Designing a minibinder against an Actinomycetota serine/threonine protein kinase

A methionine sits in a loop of our target, a serine/threonine protein kinase from Actinomycetota, with a phenylalanine, a proline and an alanine nearby. This loop and the neighbouring helices, which carry several acidic residues, form the site for a 79-residue helical minibinder.

Target sequence: MRHFLITFTTLLAIATAATACGDDPEDTVPEDTVPEDTVPEDTVPDGDQESLGAGPYPIADLTVTAFTDGSDAATRTVYRLACLGDTATLTGDRVMLSADRMCLTLNDDSARTRLIDGFPDGMACTMQYGGPELAVITGTLDGHAVDTTVDRTNGCGIAEWAGLLSHLLPPSST

Starting binder: MTRLERFLERYFTPEEIRRQIRYLKRRAEELGDFYLIDLAEDLEMAFEEYAKKGITLEDKKGLYIMIKYIKKLIRKKEQ

Computed backbone of the complex, before any changes:
Amino acid sequence: MRHFLITFTTLLAIATAATACGDDPEDTVPEDTVPEDTVPEDTVPDGDQESLGAGPYPIADLTVTAFTDGSDAATRTVYRLACLGDTATLTGDRVMLSADRMCLTLNDDSARTRLIDGFPDGMACTMQYGGPELAVITGTLDGHAVDTTVDRTNGCGIAEWAGLLSHLLPPSST
Amino acid sequence: MTRLERFLERYFTPEEIRRQIRYLKRRAEELGDFYLIDLAEDLEMAFEEYAKKGITLEDKKGLYIMIKYIKKLIRKKEQ
């Protein structure tokens, strides 16, 4: 009876499909909101005063290598973003980007998931071509390694360039 | 064939996939998240193209992975 009930529950992967429609209990495990070992022990930004608190930015050090044409090295732009407390610093090649907006966008849970965890293999994205743009984002975000490549060779990449990561990237041609 | 593949072939029907896409689109709109809206629309377009040619097991696997990814993002937004 117990083994059959367990098998019945497993066989009724409808519960798995139902969890696919609702909460998935396995997703309650990642405590990625507080990586204790990868940040300064007290998470205190270096602000002169504790008066304004930690500030709005995550701790980030990202290098972006962007190409308006990924097959043409002459189209390359390289810039570095540093985010700490309420300070956002953009150095390197000149880009028409806001360092403060870049740092704020790194608080977005979807952007963080993309940059830290990446895409799962085999995701279904439309067979669309958005252009030859390519970007590589490397470095760290709240102690997590970042090594993310974005292009516009399918619907997922198009959505990332146009929306999710648009504050980190030069504007696309389309 | 794996347990997931047997499940998808038997239970992950076009009607069930369409129901899950509608759910994800509704949740993305309720959250007001333009990126999640765009992803759910891309998922729908991919499904529609697959359905036109006859949906394969490999198509179902890709759709399932995408659905799970969007659900993960939704859960993070709700925390």
């Amino acid at each position: 009876m117990r083994h059959f009930l367990i098998t019945f529950t497993t066989l009724l992967a409808i519960a798995t499909a139902a969890t696919a429609c609702g909460d998935d209990p396995e997703d309650t495990v990642p405590e990625d909101t507080v990586p204790e070992d990868t940040v300064p022990e007290d998470t205190v930004p270096d602000g002169d005063q504790e008066s304004l608190g930690a500030g709005p930015y995550p701790i980030a050090d990202l290098t972006v290598t962007a190409f308006t044409d990924g097959s043409d090295a002459a189209t390359r732009t390289v810039y570095r973003l540093a985010c700490l407390g309420d300070t956002a610093t953009l150095t390197g090649d000149r880009v028409m980007l806001s360092a403060d907006r870049m740092c704020l966008t790194l608080n977005d849970d979807s952007a963080r998931t993309r940059l830290i965890d990446g895409f799962p293999d085999g995701m279904a994205c439309t067979m669309q071509y958005g252009g030859p743009e390519l970007a590589v984002i490397t470095g760290t975000l709240d102690g997590h390694a970042v090594d993310t490549t974005v292009d516009r060779t399918n619907g997922c990449g198009i959505a990332e360039w146009a929306g999710l990561l648009s504050h980190l990237l030069p504007p696309s041609s389309t | 064939m794996t347990r997931l593949e047997r499940f998808l072939e038997r239970y992950f029907t076009p009607e069930e996939i369409r129901r899950q896409i509608r759910y994800l689109k509704r949740r993305a709109e309720e959250l007001g998240d333009f990126y999640l809206i765009d992803l759910a629309e891309d998922l729908e377009m991919a499904f529609e193209e697959y359905a036109k040619k006859g949906i394969t097991l490999e198509d179902k696997k890709g759709l399932y992975i995408m659905i799970k990814y969007i659900k993960k993002l939704i859960r993070k937004k709700e925390q």

The binder faces target Met123 and its surroundings with helices 3 and 4. Each candidate makes one substitution in the parent, the best binder so far, and is compared with it. All structures and changes in binding here come from computation, not measurement.

1. Binder Lys71, in helix 4, has no lasting contact with the target. If we make Lys71→Tyr, do we lose affinity? Result: Yes, predicted affinity falls sharply. The candidate cannot be placed reliably on the target, and the contacts do not explain why.

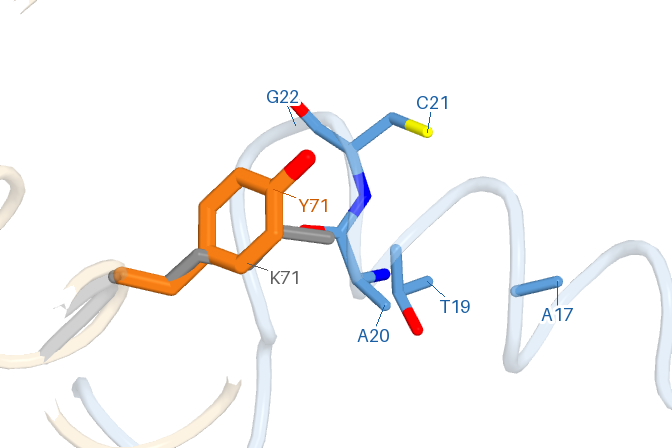
Lys71→Tyr is overlaid on the parent's pose, with the old side chain gray, the new one orange and target residues, including Thr19, Ala20 and Cys21, blue. Throughout, dashed lines are the polar contacts of just the one model drawn; the description keeps to bonds found in a majority of the models.

2. Binder Tyr35, in helix 3, rests against target Ser110, Ala159, Glu160 and Leu164. How does Tyr35→Asp look for binding? Result: Very poor; predicted binding deteriorates greatly. No trustworthy bound arrangement emerges. Aspartate probably fails both by giving up the ring's broad surface and by bringing negative charge near Glu160.

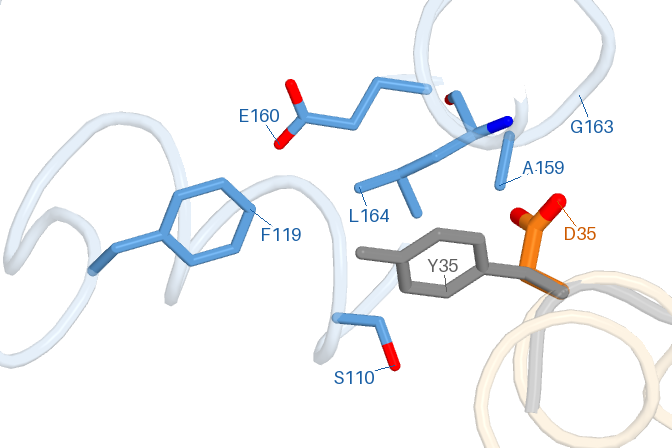
Tyr35→Asp is overlaid on the parent's pose beside target Ser110, Ala159, Glu160 and Leu164.

3. Take the same binder tyrosine, lying among target Ser110, Ala159, Glu160 and Leu164. With Tyr35→Leu, does the binder become less sticky? Result: Yes, it is predicted to be far less sticky, again with no reliable placement. Since leucine is hydrophobic and uncharged, this position seems to need something more, perhaps tyrosine's reach, flat ring or hydroxyl.

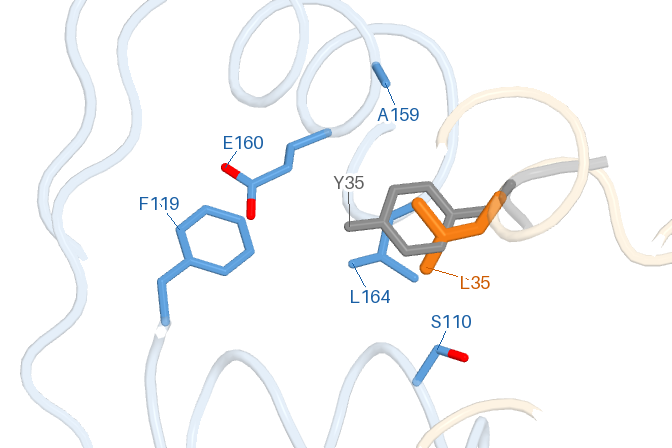
Tyr35→Leu is overlaid on the parent's pose beside target Ser110, Phe119, Ala159, Glu160 and Leu164.

4. Binder Leu73, in helix 4, leans on target Ser110 and Thr113. Will Leu73→Phe let the binder engage more strongly? Result: No, less strongly in the model. The ring keeps those partners and adds target Arg114, but the binder moves, parting its Tyr35 from target Ser110 and its Tyr69 from target Phe119. The extra bulk may cost more elsewhere than it gains locally.

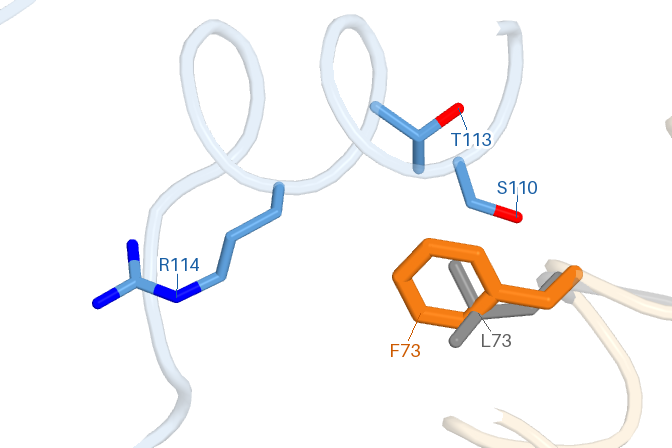
Leu73→Phe appears with target Ser110, Thr113 and Arg114, the parent overlaid on the new pose.

5. Binder Asp42, in helix 3, hydrogen-bonds to target Thr126, including its backbone, and to Gln128, and lies against Gly155. If we make Asp42→Tyr, do we lose affinity? Result: Yes, computed affinity falls steeply. In a shifted complex, tyrosine touches the same target residues plus Ala159, but makes none of the hydrogen bonds. Added surface apparently cannot replace those polar links.

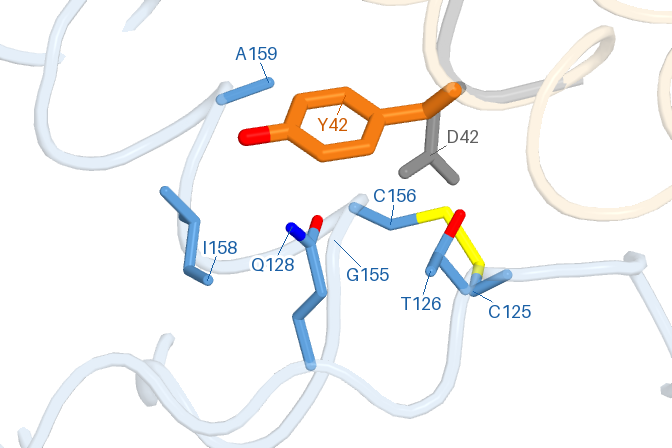
Asp42→Tyr is shown with target Thr126, Gln128, Gly155 and Ala159.

6. Binder Leu39, in helix 3, just grazes target Cys156. How does Leu39→Arg look for binding? Result: Very poor; modelled binding deteriorates severely. Arginine only brushes target Gly155, Cys156 and Ala159. As the binder moves, its Lys76 gains a salt bridge to target Asp117, but its Tyr35 loses target Glu160 and its Asp42 loses target Gln128 and Gly155. A long, charged side chain probably suits this uncharged patch badly and disturbs its neighbours.

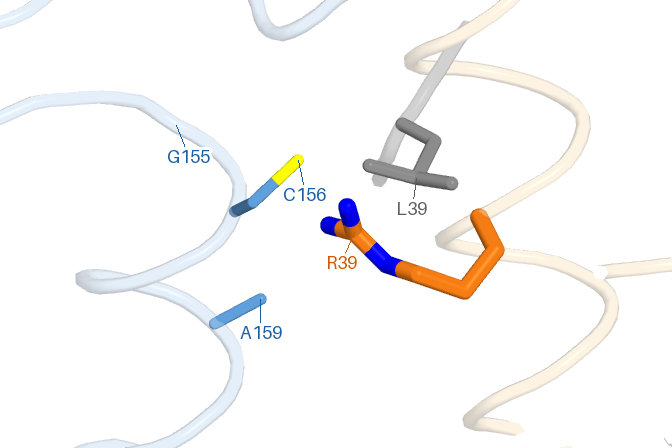
Leu39→Arg is shown with target Gly155, Cys156 and Ala159.

7. Binder Ile65, in helix 4, lies against the target loop at Pro120, Gly122 and Met123. With Ile65→Thr, does the binder become less sticky? Result: No, it is predicted to become stickier, and this candidate is the new parent. Threonine keeps Pro120 and Met123 but releases Gly122 as the binder resettles. A smaller, more polar side chain may fit more comfortably beside the loop's backbone.

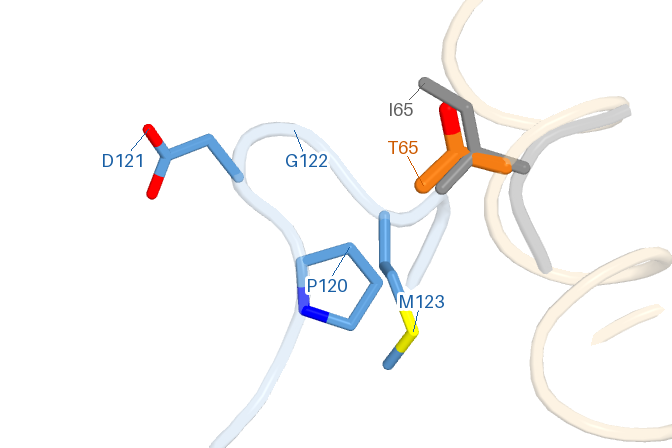
Ile65→Thr is shown with target Pro120, Asp121, Gly122 and Met123.

8. In this parent, binder Lys76 of helix 4 touches target Asp109 and Thr113. Will Lys76→Arg let the binder engage more strongly? Result: Yes, more strongly by prediction, so the substitution is carried forward. With the binder repositioned, arginine hydrogen-bonds to Thr113 and forms a salt bridge with target Asp117. Its broad guanidinium group can serve both partners, though the gain could also come from the changed seating.

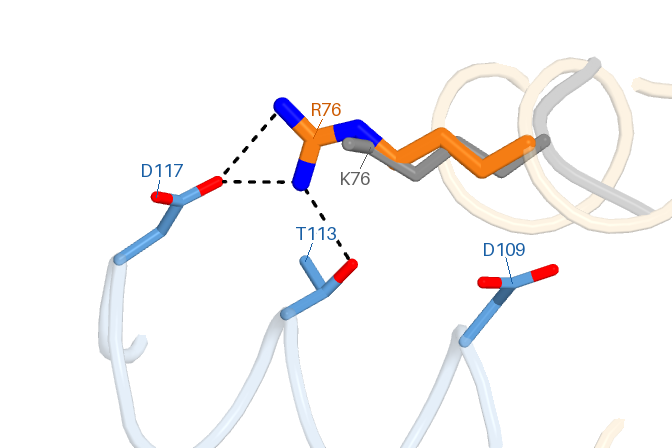
Lys76→Arg appears with target Asp109, Thr113 and Asp117, the parent overlaid on the new pose.

9. Binder Asp38, in helix 3, only skims target Ala159. If we make Asp38→Met, do we lose affinity? Result: No, predicted affinity is about the same, and the parent stays. Methionine settles against target Ile158, Ala159 and Ala162, while binder Phe7, Phe34 and Tyr64 reach target Pro30, Gly163 and Val29, respectively. More contact evidently need not mean better predicted binding.

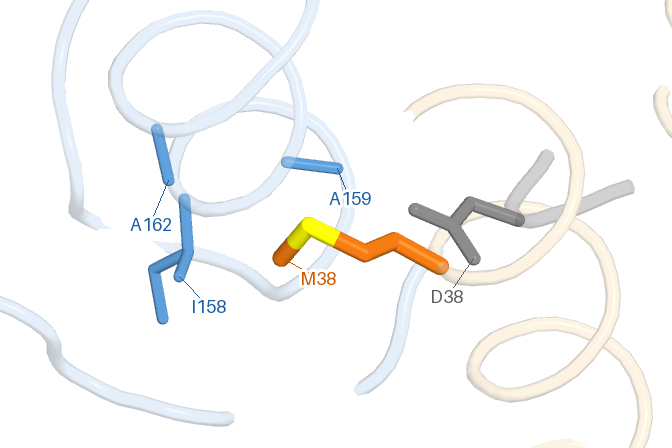
Asp38→Met is shown with target Ile158, Ala159 and Ala162.

10. Binder Arg26, in helix 2, has no regular partner on the target. How does Arg26→Lys look for binding? Result: Unremarkable, with computed binding essentially unchanged, so the parent stands. Lysine finds no partner either, and keeping the charge away from the interface probably alters little.

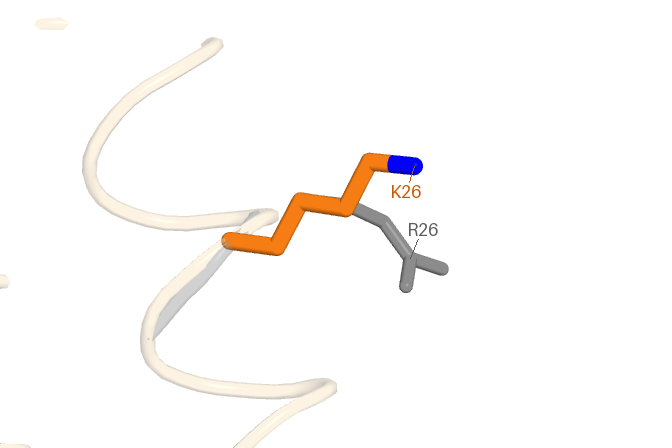
Arg26→Lys appears with the parent overlaid on the new pose and no target residue close enough to draw.

11. Binder Met66, in helix 4, presses against target Met123 and Cys156. With Met66→Gly, does the binder become less sticky? Result: No, it is stickier in the model, and becomes the parent. Glycine hardly reaches Met123, but the binder moves so that its Leu39 meets target Met123 and Cys156 and its Leu43 meets target Ala124, while its Tyr69 leaves target Thr113. Glycine usually destabilizes a helix, yet here removing the side chain seems to let helix 3 close in on the loop.

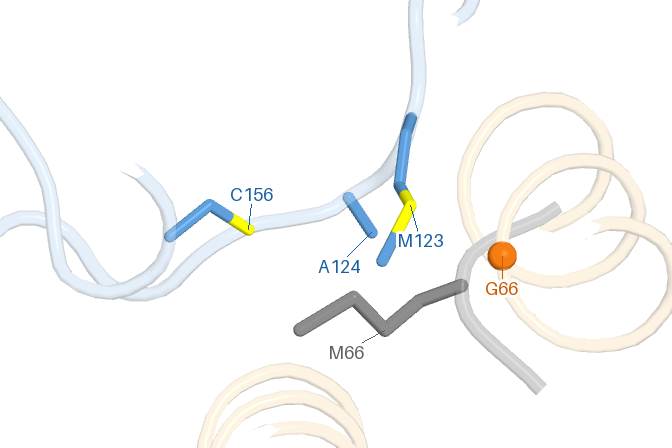
Met66→Gly is shown with target Met123, Ala124 and Cys156.

12. Binder Leu4, in helix 1, makes no persistent target contact. Will Leu4→Asp let the binder engage more strongly? Result: No, it is expected to engage about as strongly, and leucine stays. Aspartate is equally unengaged, which probably explains why so large a chemical change matters so little.

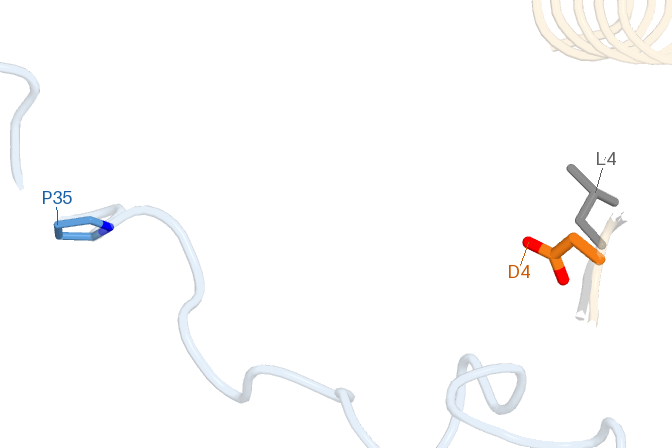
Leu4→Asp is shown with target Pro35.

13. Binder Arg26 still lacks a stable target contact in the parent carrying Gly66. If we make Arg26→Lys here, do we lose affinity? Result: No, modelled affinity is roughly kept, and the parent is unchanged. Lysine again stays out of the interface, the likely reason for the same answer.

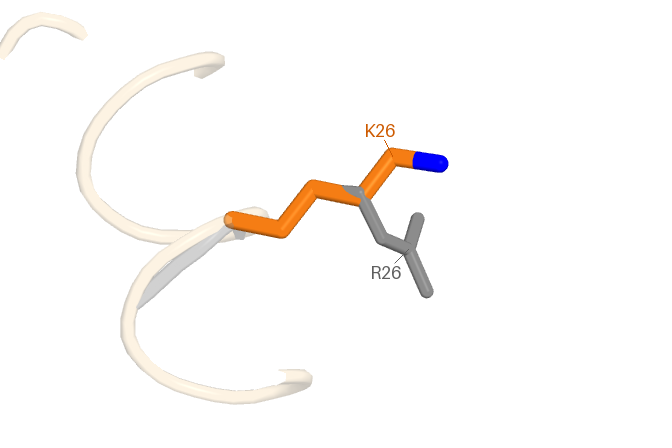
Arg26→Lys appears with the Gly66 parent overlaid on the new pose and no target residue within drawing range.

14. Binder Arg76 hydrogen-bonds to target Thr113 and pairs its charge with Asp117. How does Arg76→Ser look for binding? Result: Unremarkable, with predicted binding about level, so arginine is retained. Serine gives up both interactions and simply touches target Asp109. The salt bridge therefore looks dispensable in this parent, and the contacts alone do not explain arginine's earlier advantage over lysine.

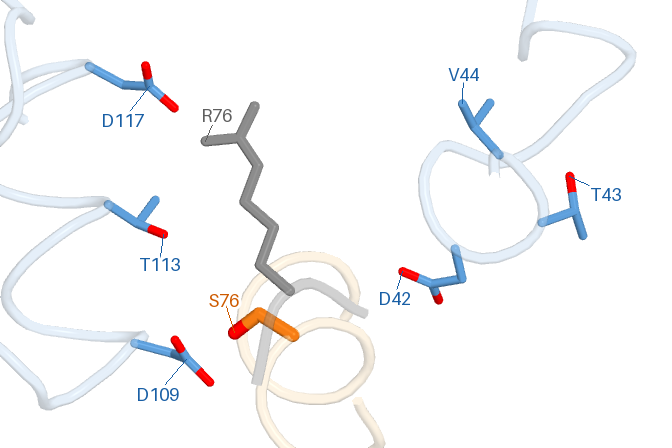
Arg76→Ser is shown with target residues including Asp109, Thr113 and Asp117.

15. Binder Arg22, in helix 2, holds no consistent contact with the target. With Arg22→His, does the binder become less sticky? Result: No, it is predicted to be about equally sticky, and the substitution is not kept. Histidine also goes without a partner, so this position probably contributes little.

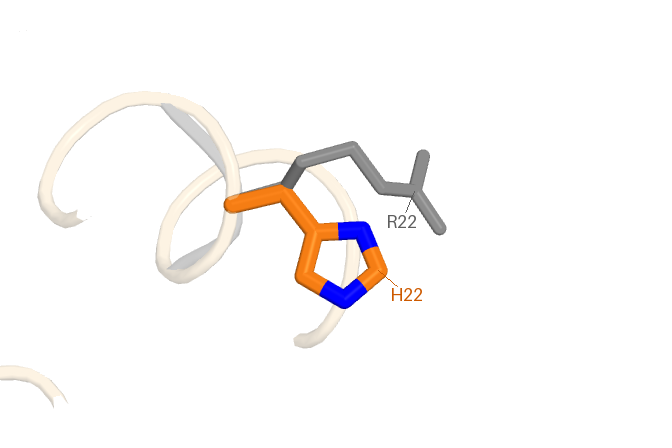
Arg22→His appears with the parent overlaid on the new pose and no target residue near enough to show.

The best design overall carries Ile65→Thr, Lys76→Arg and Met66→Gly. It is predicted to bind far better than the starting binder, and its interface is modelled with confidence.

Final binder: MTRLERFLERYFTPEEIRRQIRYLKRRAEELGDFYLIDLAEDLEMAFEEYAKKGITLEDKKGLYTGIKYIKKLIRRKEQ

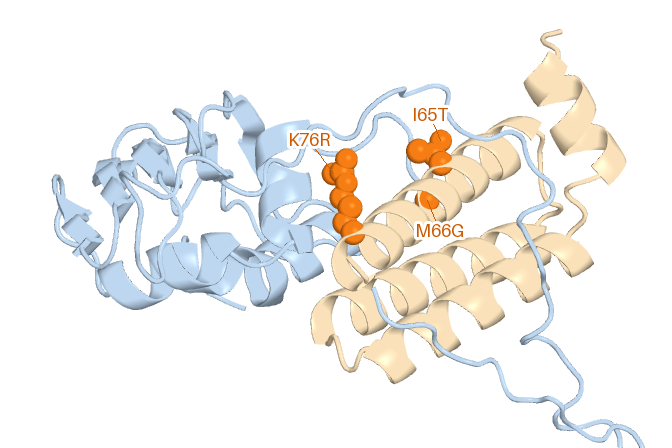
The whole final complex shows the target in pale blue and the binder in pale orange, with side chains that differ from the start as orange spheres.

So what does this target want from a binder? On helix 3, the predictions favor tyrosine at position 35, against target Ser110, Ala159, Glu160 and Leu164, and a compact hydrogen-bonding aspartate at 42, facing target Thr126. Binder leucines at 39 and 43 supply nonpolar contact with target Met123, Cys156 and Ala124.

On helix 4, they favor small residues beside the target's Met123 loop, threonine at 65 and glycine at 66, and leucine over phenylalanine at 73. At 76, arginine is preferred to lysine, although serine does about as well in the final background. Binder Gly62 hydrogen-bonds backbone to backbone with target Ala124, binder Tyr69 covers target Phe119, Pro120 and Met123, and binder Lys72 and Lys77 pair with target Asp117 and Asp108, but no candidate tests these positions.

The predictions argue against aspartate or leucine at binder position 35, arginine at 39, and tyrosine at 42 or, for reasons unexplained, at 71. The substitutions tried at 4, 22, 26 and 38 make little difference. Overall, they favor preserving Tyr35 and Asp42 on the binder while leaving room for the target's methionine loop.